Side-chain substitutions in a minibinder against the nucleoid-associated protein DP1429

The binder covers a largely helical surface of the bacterial nucleoid-associated protein DP1429, where methionines and leucines from near both ends of the chain lie beside lysines and glutamines. All structures and binding outcomes described here come from computation, and none has been measured.

Target sequence: MDISKLMQQAKDMQGKMAAIQEDLAKKIITGSAGGGMVEVQVNGQGEILAIKIEDALINTDEKEMLQDLVTAATNDGLRRAKDLSKQEMGQLTGGMNLPDLTNFLS

Starting binder, 64 residues: SPLSPDEELREALQFNRALKQGLRDGLQAVQAAGAASPEIVEEFRSLIRFEQRVIAILKDDLGL

Predicted starting complex, target first:
């Protein structure tokens, strides 16, 4: 593959990736735990945007449960965001051939 | 044939690692030939930086 084709392939990939990342940043996903007692909003890039906690958890008797549910809801939200990112990023190779880089790597 | 999500990401990672290395080698070749204007060098470097970010995202999605 000549250098000009290599650079065009890189530009095409970067255009696709930039569009995917922009779309992921705009998508909001909710993670939850405790039947919805804690909800965590995450975007598709894994940024935590908000945490919502039911009032019943705001007392000293529920400290350990609150901490556990925030952790669980956060991990649920991050897992869902990663699943969405995986799905969209998996489309990067759709219809593309692996470039022949033997001339550059050998 | 359908690939699992992780298999698709690993293919994308392999593709972008190869692309990044090809861009590095291409830049070296153009510089060695005396054909690297500042605009060409910056274009290569911009593409290499973007490939590094793509690779980082793919690795994070794979838990690497």
């Amino acid at each position: 593959m000549d250098i000009s084709k290599l650079m065009q392939q890189a530009k095409d990939m970067q255009g696709k990736m930039a569009a995917i990342q922009e779309d992921l940043a705009k998508k909001i996903i909710t993670g939850s735990a405790g039947g919805g007692m804690v909800e965590v909003q995450v975007n598709g890039q894994g940024e935590i945007l908000a945490i919502k906690i039911e009032d019943a958890l705001i007392n000293t008797d529920e400290k350990e449960m609150l901490q556990d549910l925030v952790t669980a809801a956060t991990n649920d939200g991050l897992r869902r965001a990663k699943d969405l990112s995986k799905q969209e990023m998996g489309q990067l190779t759709g219809g593309m051939n692996l470039p022949d880089l033997t001339n550059f790597l050998s | 044939s359908p690939l699992s999500p992780d298999e698709e990401l690993r293919e994308a990672l392999q593709f972008n690692r190869a692309l990044k290395q090809g861009l590095r080698d291409g830049l070296q070749a153009v510089q060695a030939a005396g054909a690297a204007s500042p605009e060409i060098v910056e274009e290569f470097r911009s593409l290499i930086r973007f490939e590094q970010r793509v690779i980082a995202i793919l690795k994070d999605d794979l838990g690497l």

The binder meets the target with two helices. Each variant is built on the best design so far, called the incumbent, and is compared with it.

The Asp6Arg+Leu19Trp+Leu47Gln variant alters both helices. In helix 1, Asp6 forms a salt bridge with target Lys86 and Leu19 rests on target Leu6 and Ala10; in helix 2, Leu47 lies against target Met7, Ala10 and Lys11. Computationally, this binder compares very unfavorably with the starting design, which remains the incumbent. No reliable bound arrangement emerges. Charge reversal beside a lysine, added bulk and lost hydrophobic surface are all plausible causes, and they cannot be separated here.

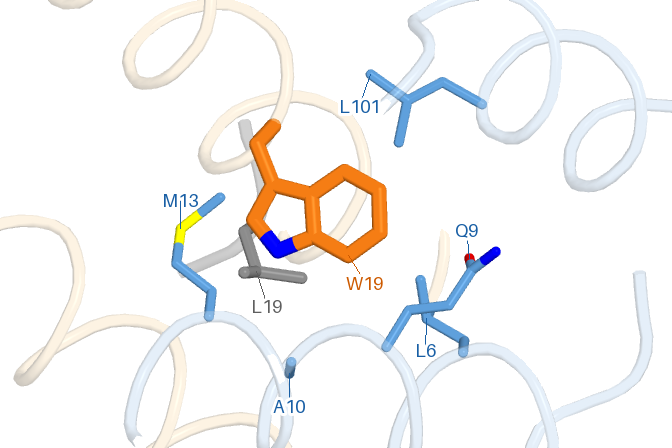
Leu19Trp near target Leu6, Ala10 and Met13, with the old side chain in gray, the new one in orange and target residues in blue. Throughout, dashed lines are the polar contacts of just the one model drawn; the text goes by what most predictions agree on, which may be fewer bonds.

Asp60Ser changes a helix 2 residue that has a backbone hydrogen bond with target Lys82. If the binder takes on this substitution, its engagement with the target will likely be preserved, and the incumbent stays. Ser60 only grazes Lys82, so the original contact appears to contribute little.

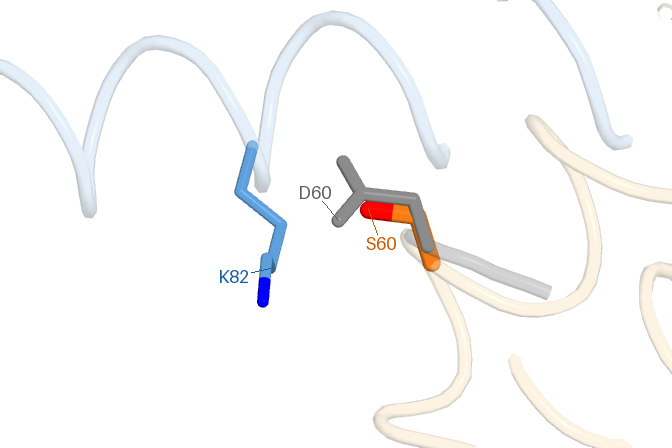
Asp60Ser beside target Lys82.

Phe50Ser removes a helix 2 ring that lies across target Gln14 and Met17. The variant shows improved predicted binding and becomes the incumbent. Ser50 keeps the Gln14 contact and gives up Met17, while binder Leu19 now reaches target Gln9. A small polar residue may suit the neighboring glutamine better and let the helices settle differently against the target.

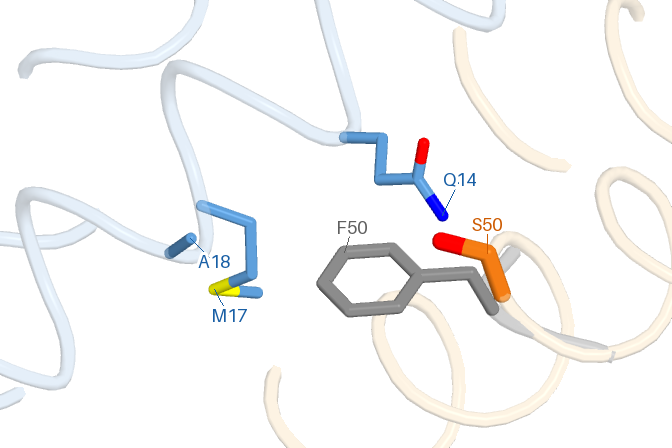
Phe50Ser with target Gln14, Met17 and Ala18.

Glu11Tyr+Ser50Ile replaces a helix 1 glutamate that skims target Thr93, along with the serine against target Gln14. Predicted affinity is sharply reduced, and both substitutions are dropped. Tyr11 lies on target Thr93 and Leu98, and Ile50 still meets Gln14, so the contacts do not explain the loss. A preference for a small residue at position 50 would fit, but the tyrosine could equally be responsible.

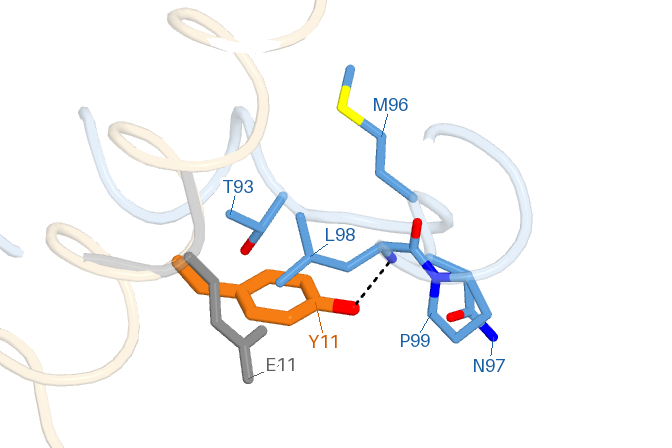
Glu11Tyr near target Thr93, Met96 and Leu98.

Asp25Asn+Ile40Leu changes a residue in each helix, neither in lasting contact with the target. For this variant, the modelled interface binds no differently, and the incumbent is retained. Leu40 reaches target Met7, while Asn25 still has no partner. Both changes are conservative, and the added contact seems too peripheral to matter.

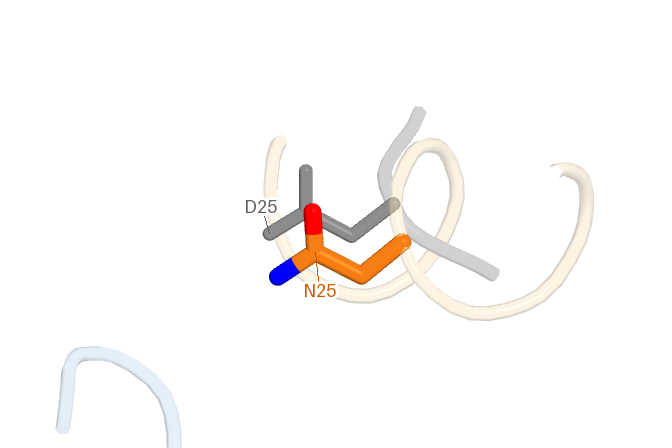
Asp25Asn, with no target residue near enough to be drawn.

In Glu8Ser+Leu58Thr, the outgoing helix 1 glutamate sits against target Gly90, and the helix 2 leucine against target Met89 and Leu92. The predicted affinity roughly equals that of the incumbent, which is kept. Ser8 still meets Gly90, whereas the shorter Thr58 only brushes its partners. Full leucine packing at position 58 is apparently dispensable in this setting.

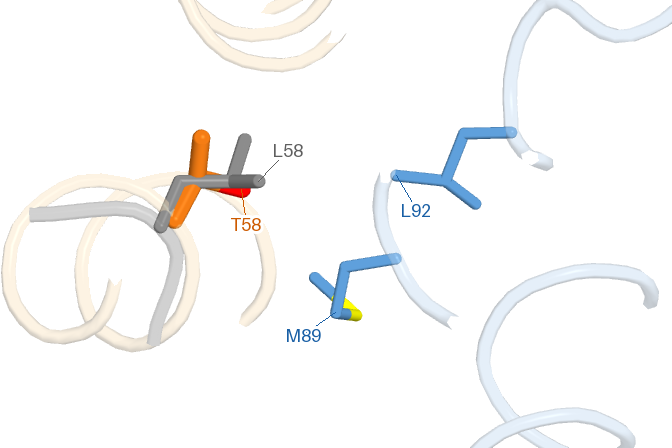
Leu58Thr beside target Met89 and Leu92.

Glu11His+Leu19Pro alters helix 1 at the glutamate that skims target Thr93 and the leucine that covers target Leu6, Gln9 and Ala10. In the computation, this binder fares far worse than the incumbent and is discarded. It has no dependable placement on the target. Proline lacks the backbone hydrogen-bond donor that a helix needs, making it the natural suspect, although an effect of His11 cannot be excluded.

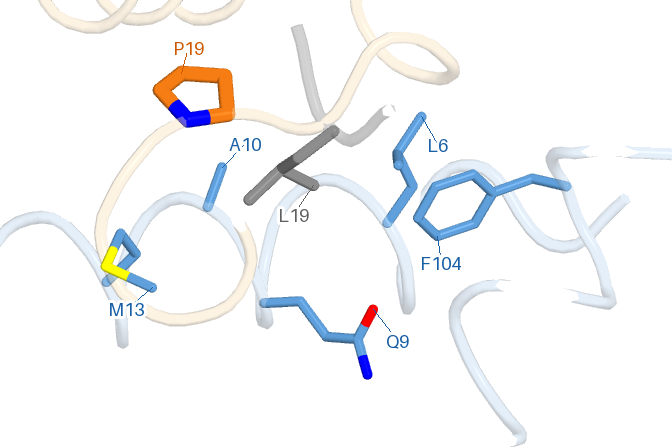
Leu19Pro, with the variant laid onto the earlier design's pose, near target Leu6, Gln9 and Ala10.

Leu47Tyr+Asp61Ser changes two helix 2 residues. Leu47 contacts target Met7, Ala10 and Lys11, while Asp61 lies against target Ser85 and Lys86 and hydrogen bonds to the serine. With these substitutions, engagement will likely be impaired, so the incumbent stands. Tyr47 keeps the leucine's partners, but Ser61 makes only glancing contacts. Binder Phe15 and Val54 gain target Phe104 and Met13, respectively, yet helix 2 loses the Glu43 salt bridge to target Lys11, the Leu58 contact with Met89 and the Asp60 bond with Lys82. Loosening around position 61 may be the cost, though the tyrosine could also contribute.

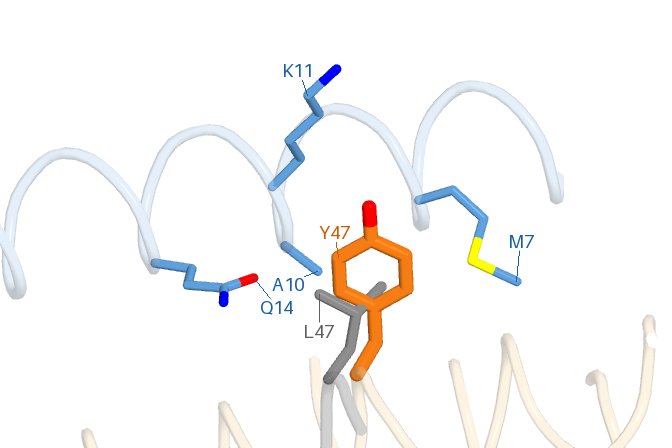
Leu47Tyr with target Met7, Ala10, Lys11 and Gln14.

Leu19Val+Leu23Ile exchanges helix 1 leucines that both rest on target Leu6 and Ala10, with Leu19 also touching Gln9. The variant shows greatly reduced predicted binding and is set aside. No trustworthy complex is obtained. Valine and isoleucine are hydrophobic, but they branch next to the backbone and favor helices less than leucine does, which suggests that shape matters here as well as hydrophobicity.

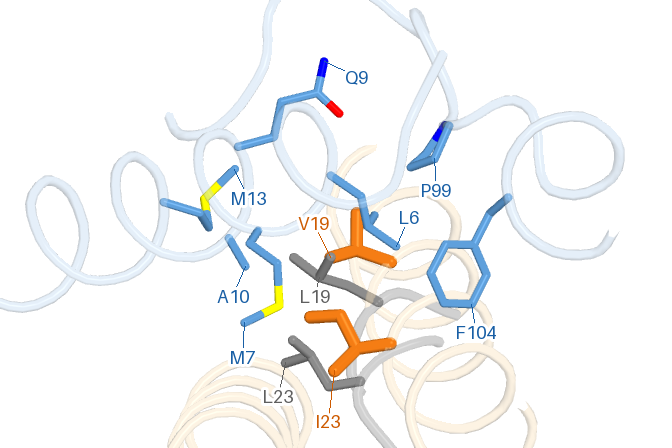
Leu19Val+Leu23Ile facing target Leu6, Gln9, Ala10 and Met13.

Gly22Ala+Asp25Asn+Ala29Arg runs along helix 1, where Gly22 just grazes target Leu6 and the other two residues have no stable partner. Predicted affinity improves, and all three substitutions enter the incumbent. Ala22 rests on Leu6. Asn25 and Arg29 both lie against target Phe104 and hydrogen bond to the target backbone, at Phe104 and Asn103 respectively. Binder Leu19 trades target Gln9 for Leu101, binder Gln21 meets Leu105, and binder Val30 meets Ile3. The gain plausibly comes from holding the target's C-terminal segment, perhaps aided by alanine stiffening the helix. Asp25Asn brought no evident benefit alongside Ile40Leu, so its new role seems to depend on its neighbors.

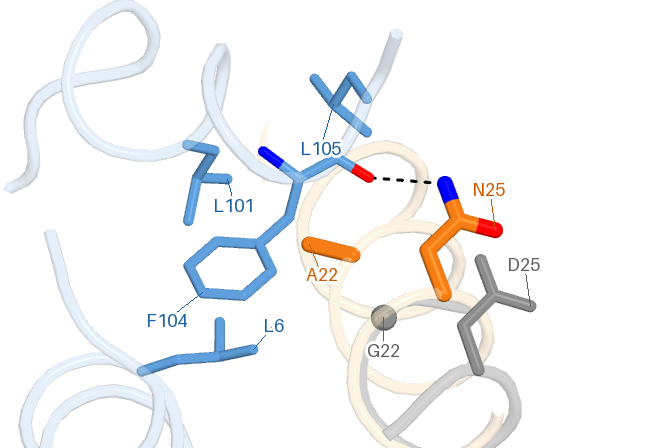
Gly22Ala and Asp25Asn with target Leu6, Leu101, Phe104 and Leu105.

Glu8Gln neutralizes the helix 1 residue against target Gly90. The resulting interface is predicted to bind about as well as before, and the incumbent is unchanged. Gln8 keeps the contact. Glycine offers no charged partner, which may explain why glutamate, glutamine and serine all appear acceptable.

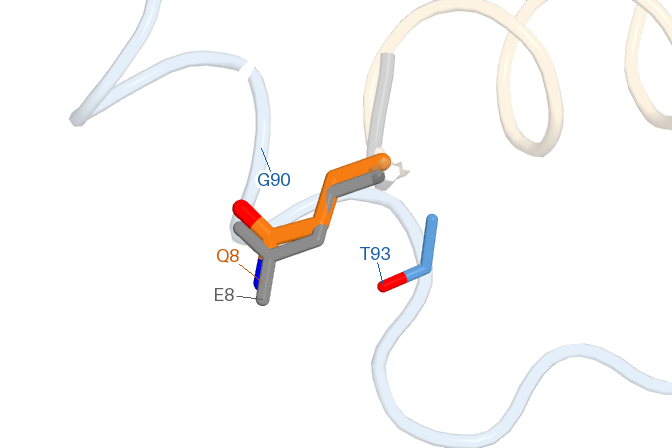
Glu8Gln near target Gly90 and Thr93.

Leu47Asp introduces a charge where helix 2 covers target Met7, Ala10 and Lys11. The computed affinity trails that of the incumbent by a wide margin, and leucine is retained. Asp47 finds no stable partner and the binder shifts, with binder Phe15 losing target Asn97 and binder Leu19 losing Ala10 and Met13. A short carboxylate is probably too costly to bury on this nonpolar patch, even with a lysine nearby.

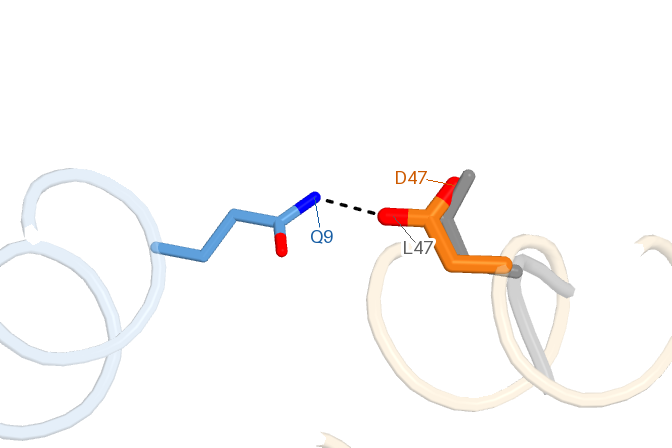
Leu47Asp near target Gln9, with the old binder laid onto the new pose.

Leu9Gly+Ser46Glu removes a helix 1 side chain that rests on target Lys86 and Met89, and lengthens a helix 2 residue that brushes target Gln14. Computationally, this binder performs comparably to the incumbent and is not adopted. Gly9 loses contact, and Glu46 remains marginal. Binder Pro5 and Leu62 now meet Lys86, while binder Phe15, Asn16 and Glu43 lose contacts with target Asn97, Met13 and Lys11, respectively. Neighboring residues may thus compensate for the missing leucine.

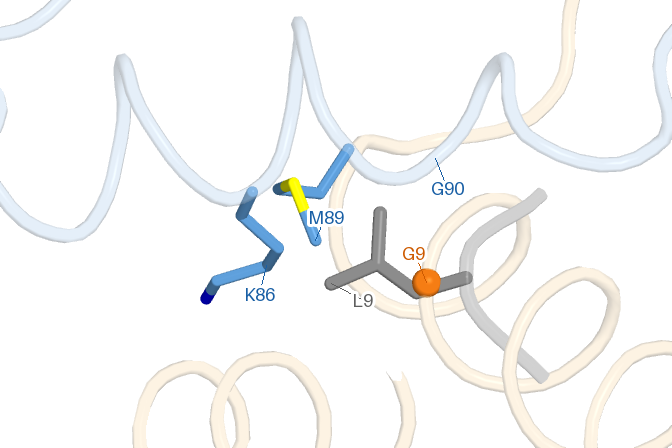
Leu9Gly with target Lys86, Met89 and Gly90.

Leu9His replaces the same leucine, against target Lys86 and Met89, with a polar ring. If the binder takes it on, engagement will likely be severely impaired, so the incumbent is kept. His9 only skims target Gly90 and Thr93. Binder Glu8 loses target Gly90, binder Leu19 loses Met13, and the Asp61 hydrogen bond to target Ser85 disappears. Since glycine was tolerated, the likelier problem is that the ring fits poorly and displaces its neighbors.

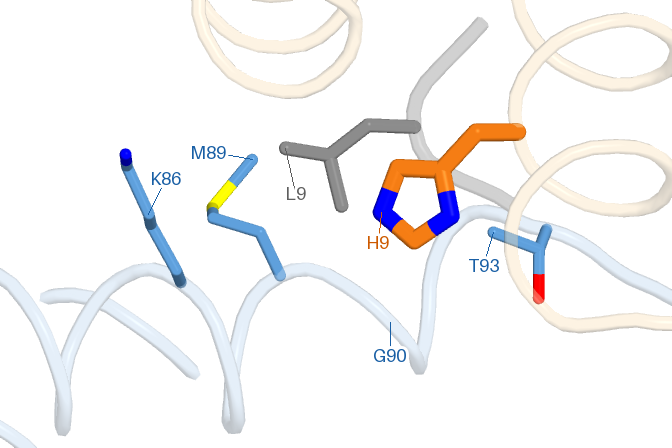
Leu9His among target Lys86, Met89, Gly90 and Thr93.

Leu9Ala+Leu47Phe shrinks the residue against target Lys86 and Met89 and enlarges the one against target Met7, Ala10 and Lys11. The variant shows improved modelled binding and becomes the incumbent. Ala9 keeps Lys86, and Phe47 adds target Gln14 to the leucine's partners. Binder Ser46 hydrogen bonds to that glutamine, Val54 reaches target Leu92, and Asp61 bonds to the backbone of target Lys86. In exchange, binder Leu19, Ala22 and Glu43 lose contacts with target Ala10, Leu6 and Lys11, respectively. A broader nonpolar face at 47 and less bulk at 9 may seat helix 2 more closely, although neither substitution is tested alone.

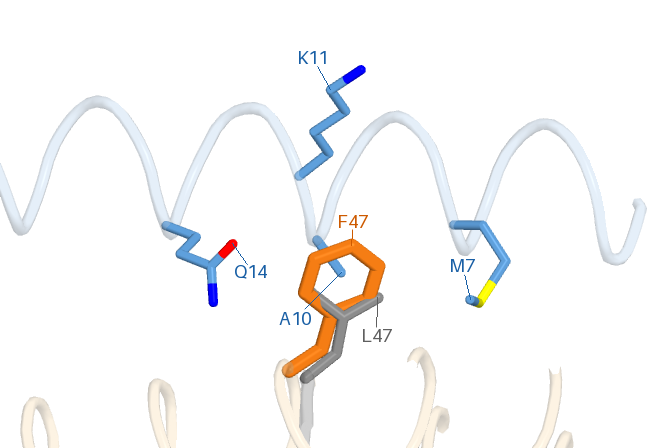
Leu47Phe against target Met7, Ala10, Lys11 and Gln14.

Val54Tyr+Asp60Tyr places two large rings on helix 2. Val54 sits among target Met17, Met89 and Leu92, and Asp60 now forms a salt bridge with target Lys82. Predicted affinity is greatly reduced, and neither substitution is kept. The binder has no reliable docking position. Serine was tolerated at 60 in an earlier design, so crowding, especially at the enclosed position 54, seems a likelier cause than the lost charge.

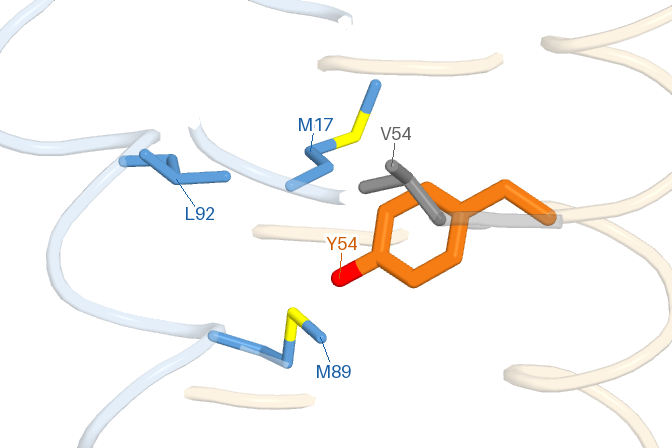
Val54Tyr with target Met17, Met89 and Leu92.

Arg29Met+Leu58Val+Asp61Gln alters both helices. Arg29 holds target Asn103 and Phe104, Leu58 touches target Met89, and Asp61 lies against target Lys82 while hydrogen bonding to Ser85 and the Lys86 backbone. This interface is predicted to bind far worse, and the incumbent stays. No credible bound arrangement is found. Because threonine was tolerated at 58, disruption of the polar contacts at 29 or 61 is the more plausible explanation.

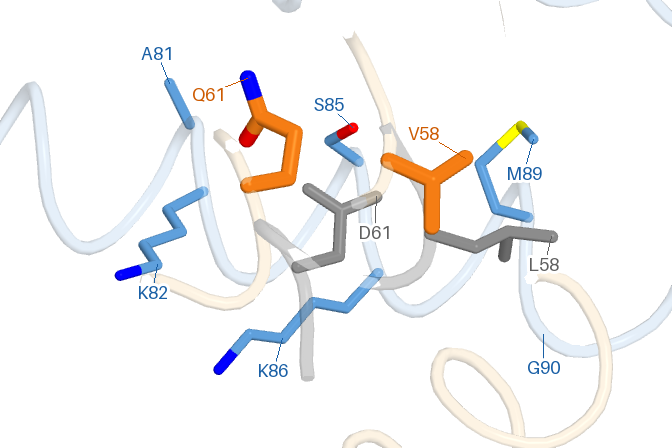
Asp61Gln and Leu58Val near target Lys82, Ser85, Lys86 and Met89.

The best design overall carries Leu9Ala+Gly22Ala+Asp25Asn+Ala29Arg+Leu47Phe+Phe50Ser. It is predicted to bind far better than the starting design, through a confidently modelled interface.

Final binder: SPLSPDEEAREALQFNRALKQALRNGLQRVQAAGAASPEIVEEFRSFIRSEQRVIAILKDDLGL

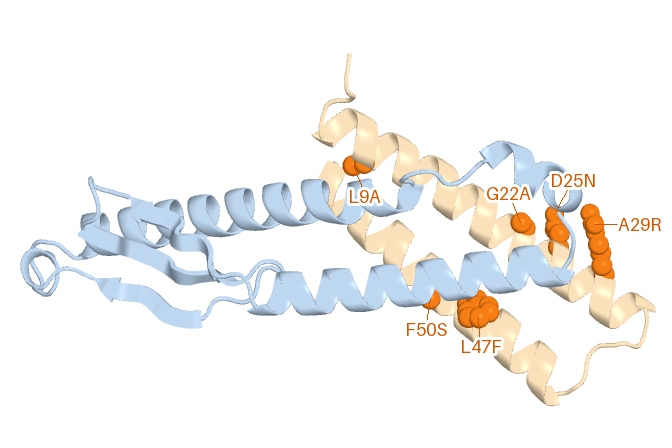
The whole final complex, with the target in pale blue, the binder in pale orange and side chains that differ from the start as orange spheres.

For this target, the predictions favor a well-fitted hydrophobic core. Binder position 47 suits leucine or phenylalanine over target Met7 and Ala10. Leucines at 19 and 23 cover target Met13, Leu101, Leu6 and Ala10, and a compact valine at 54 fits among Met17, Met89 and Leu92. Binder Phe15 and Phe44 also contribute nonpolar contacts, though neither is varied. Small residues are favored at 50, beside target Gln14, and at 9, beside target Lys86.

Around that core, the predictions favor polar anchors: Asn25 and Arg29, introduced with Ala22, on the target's C-terminal backbone, and Asp61 at target Ser85 and Lys86. Binder positions 8, 40, 58 and 60 tolerate the modest changes described. The clearest choices to avoid are aspartate at 47 and histidine at 9. On the weaker evidence of combined substitutions, the predictions also disfavor replacing Leu19, Leu23, Arg29 or Asp61, reversing the charge of Asp6, putting rings at 11, 54 or 60, and restoring bulk at 50.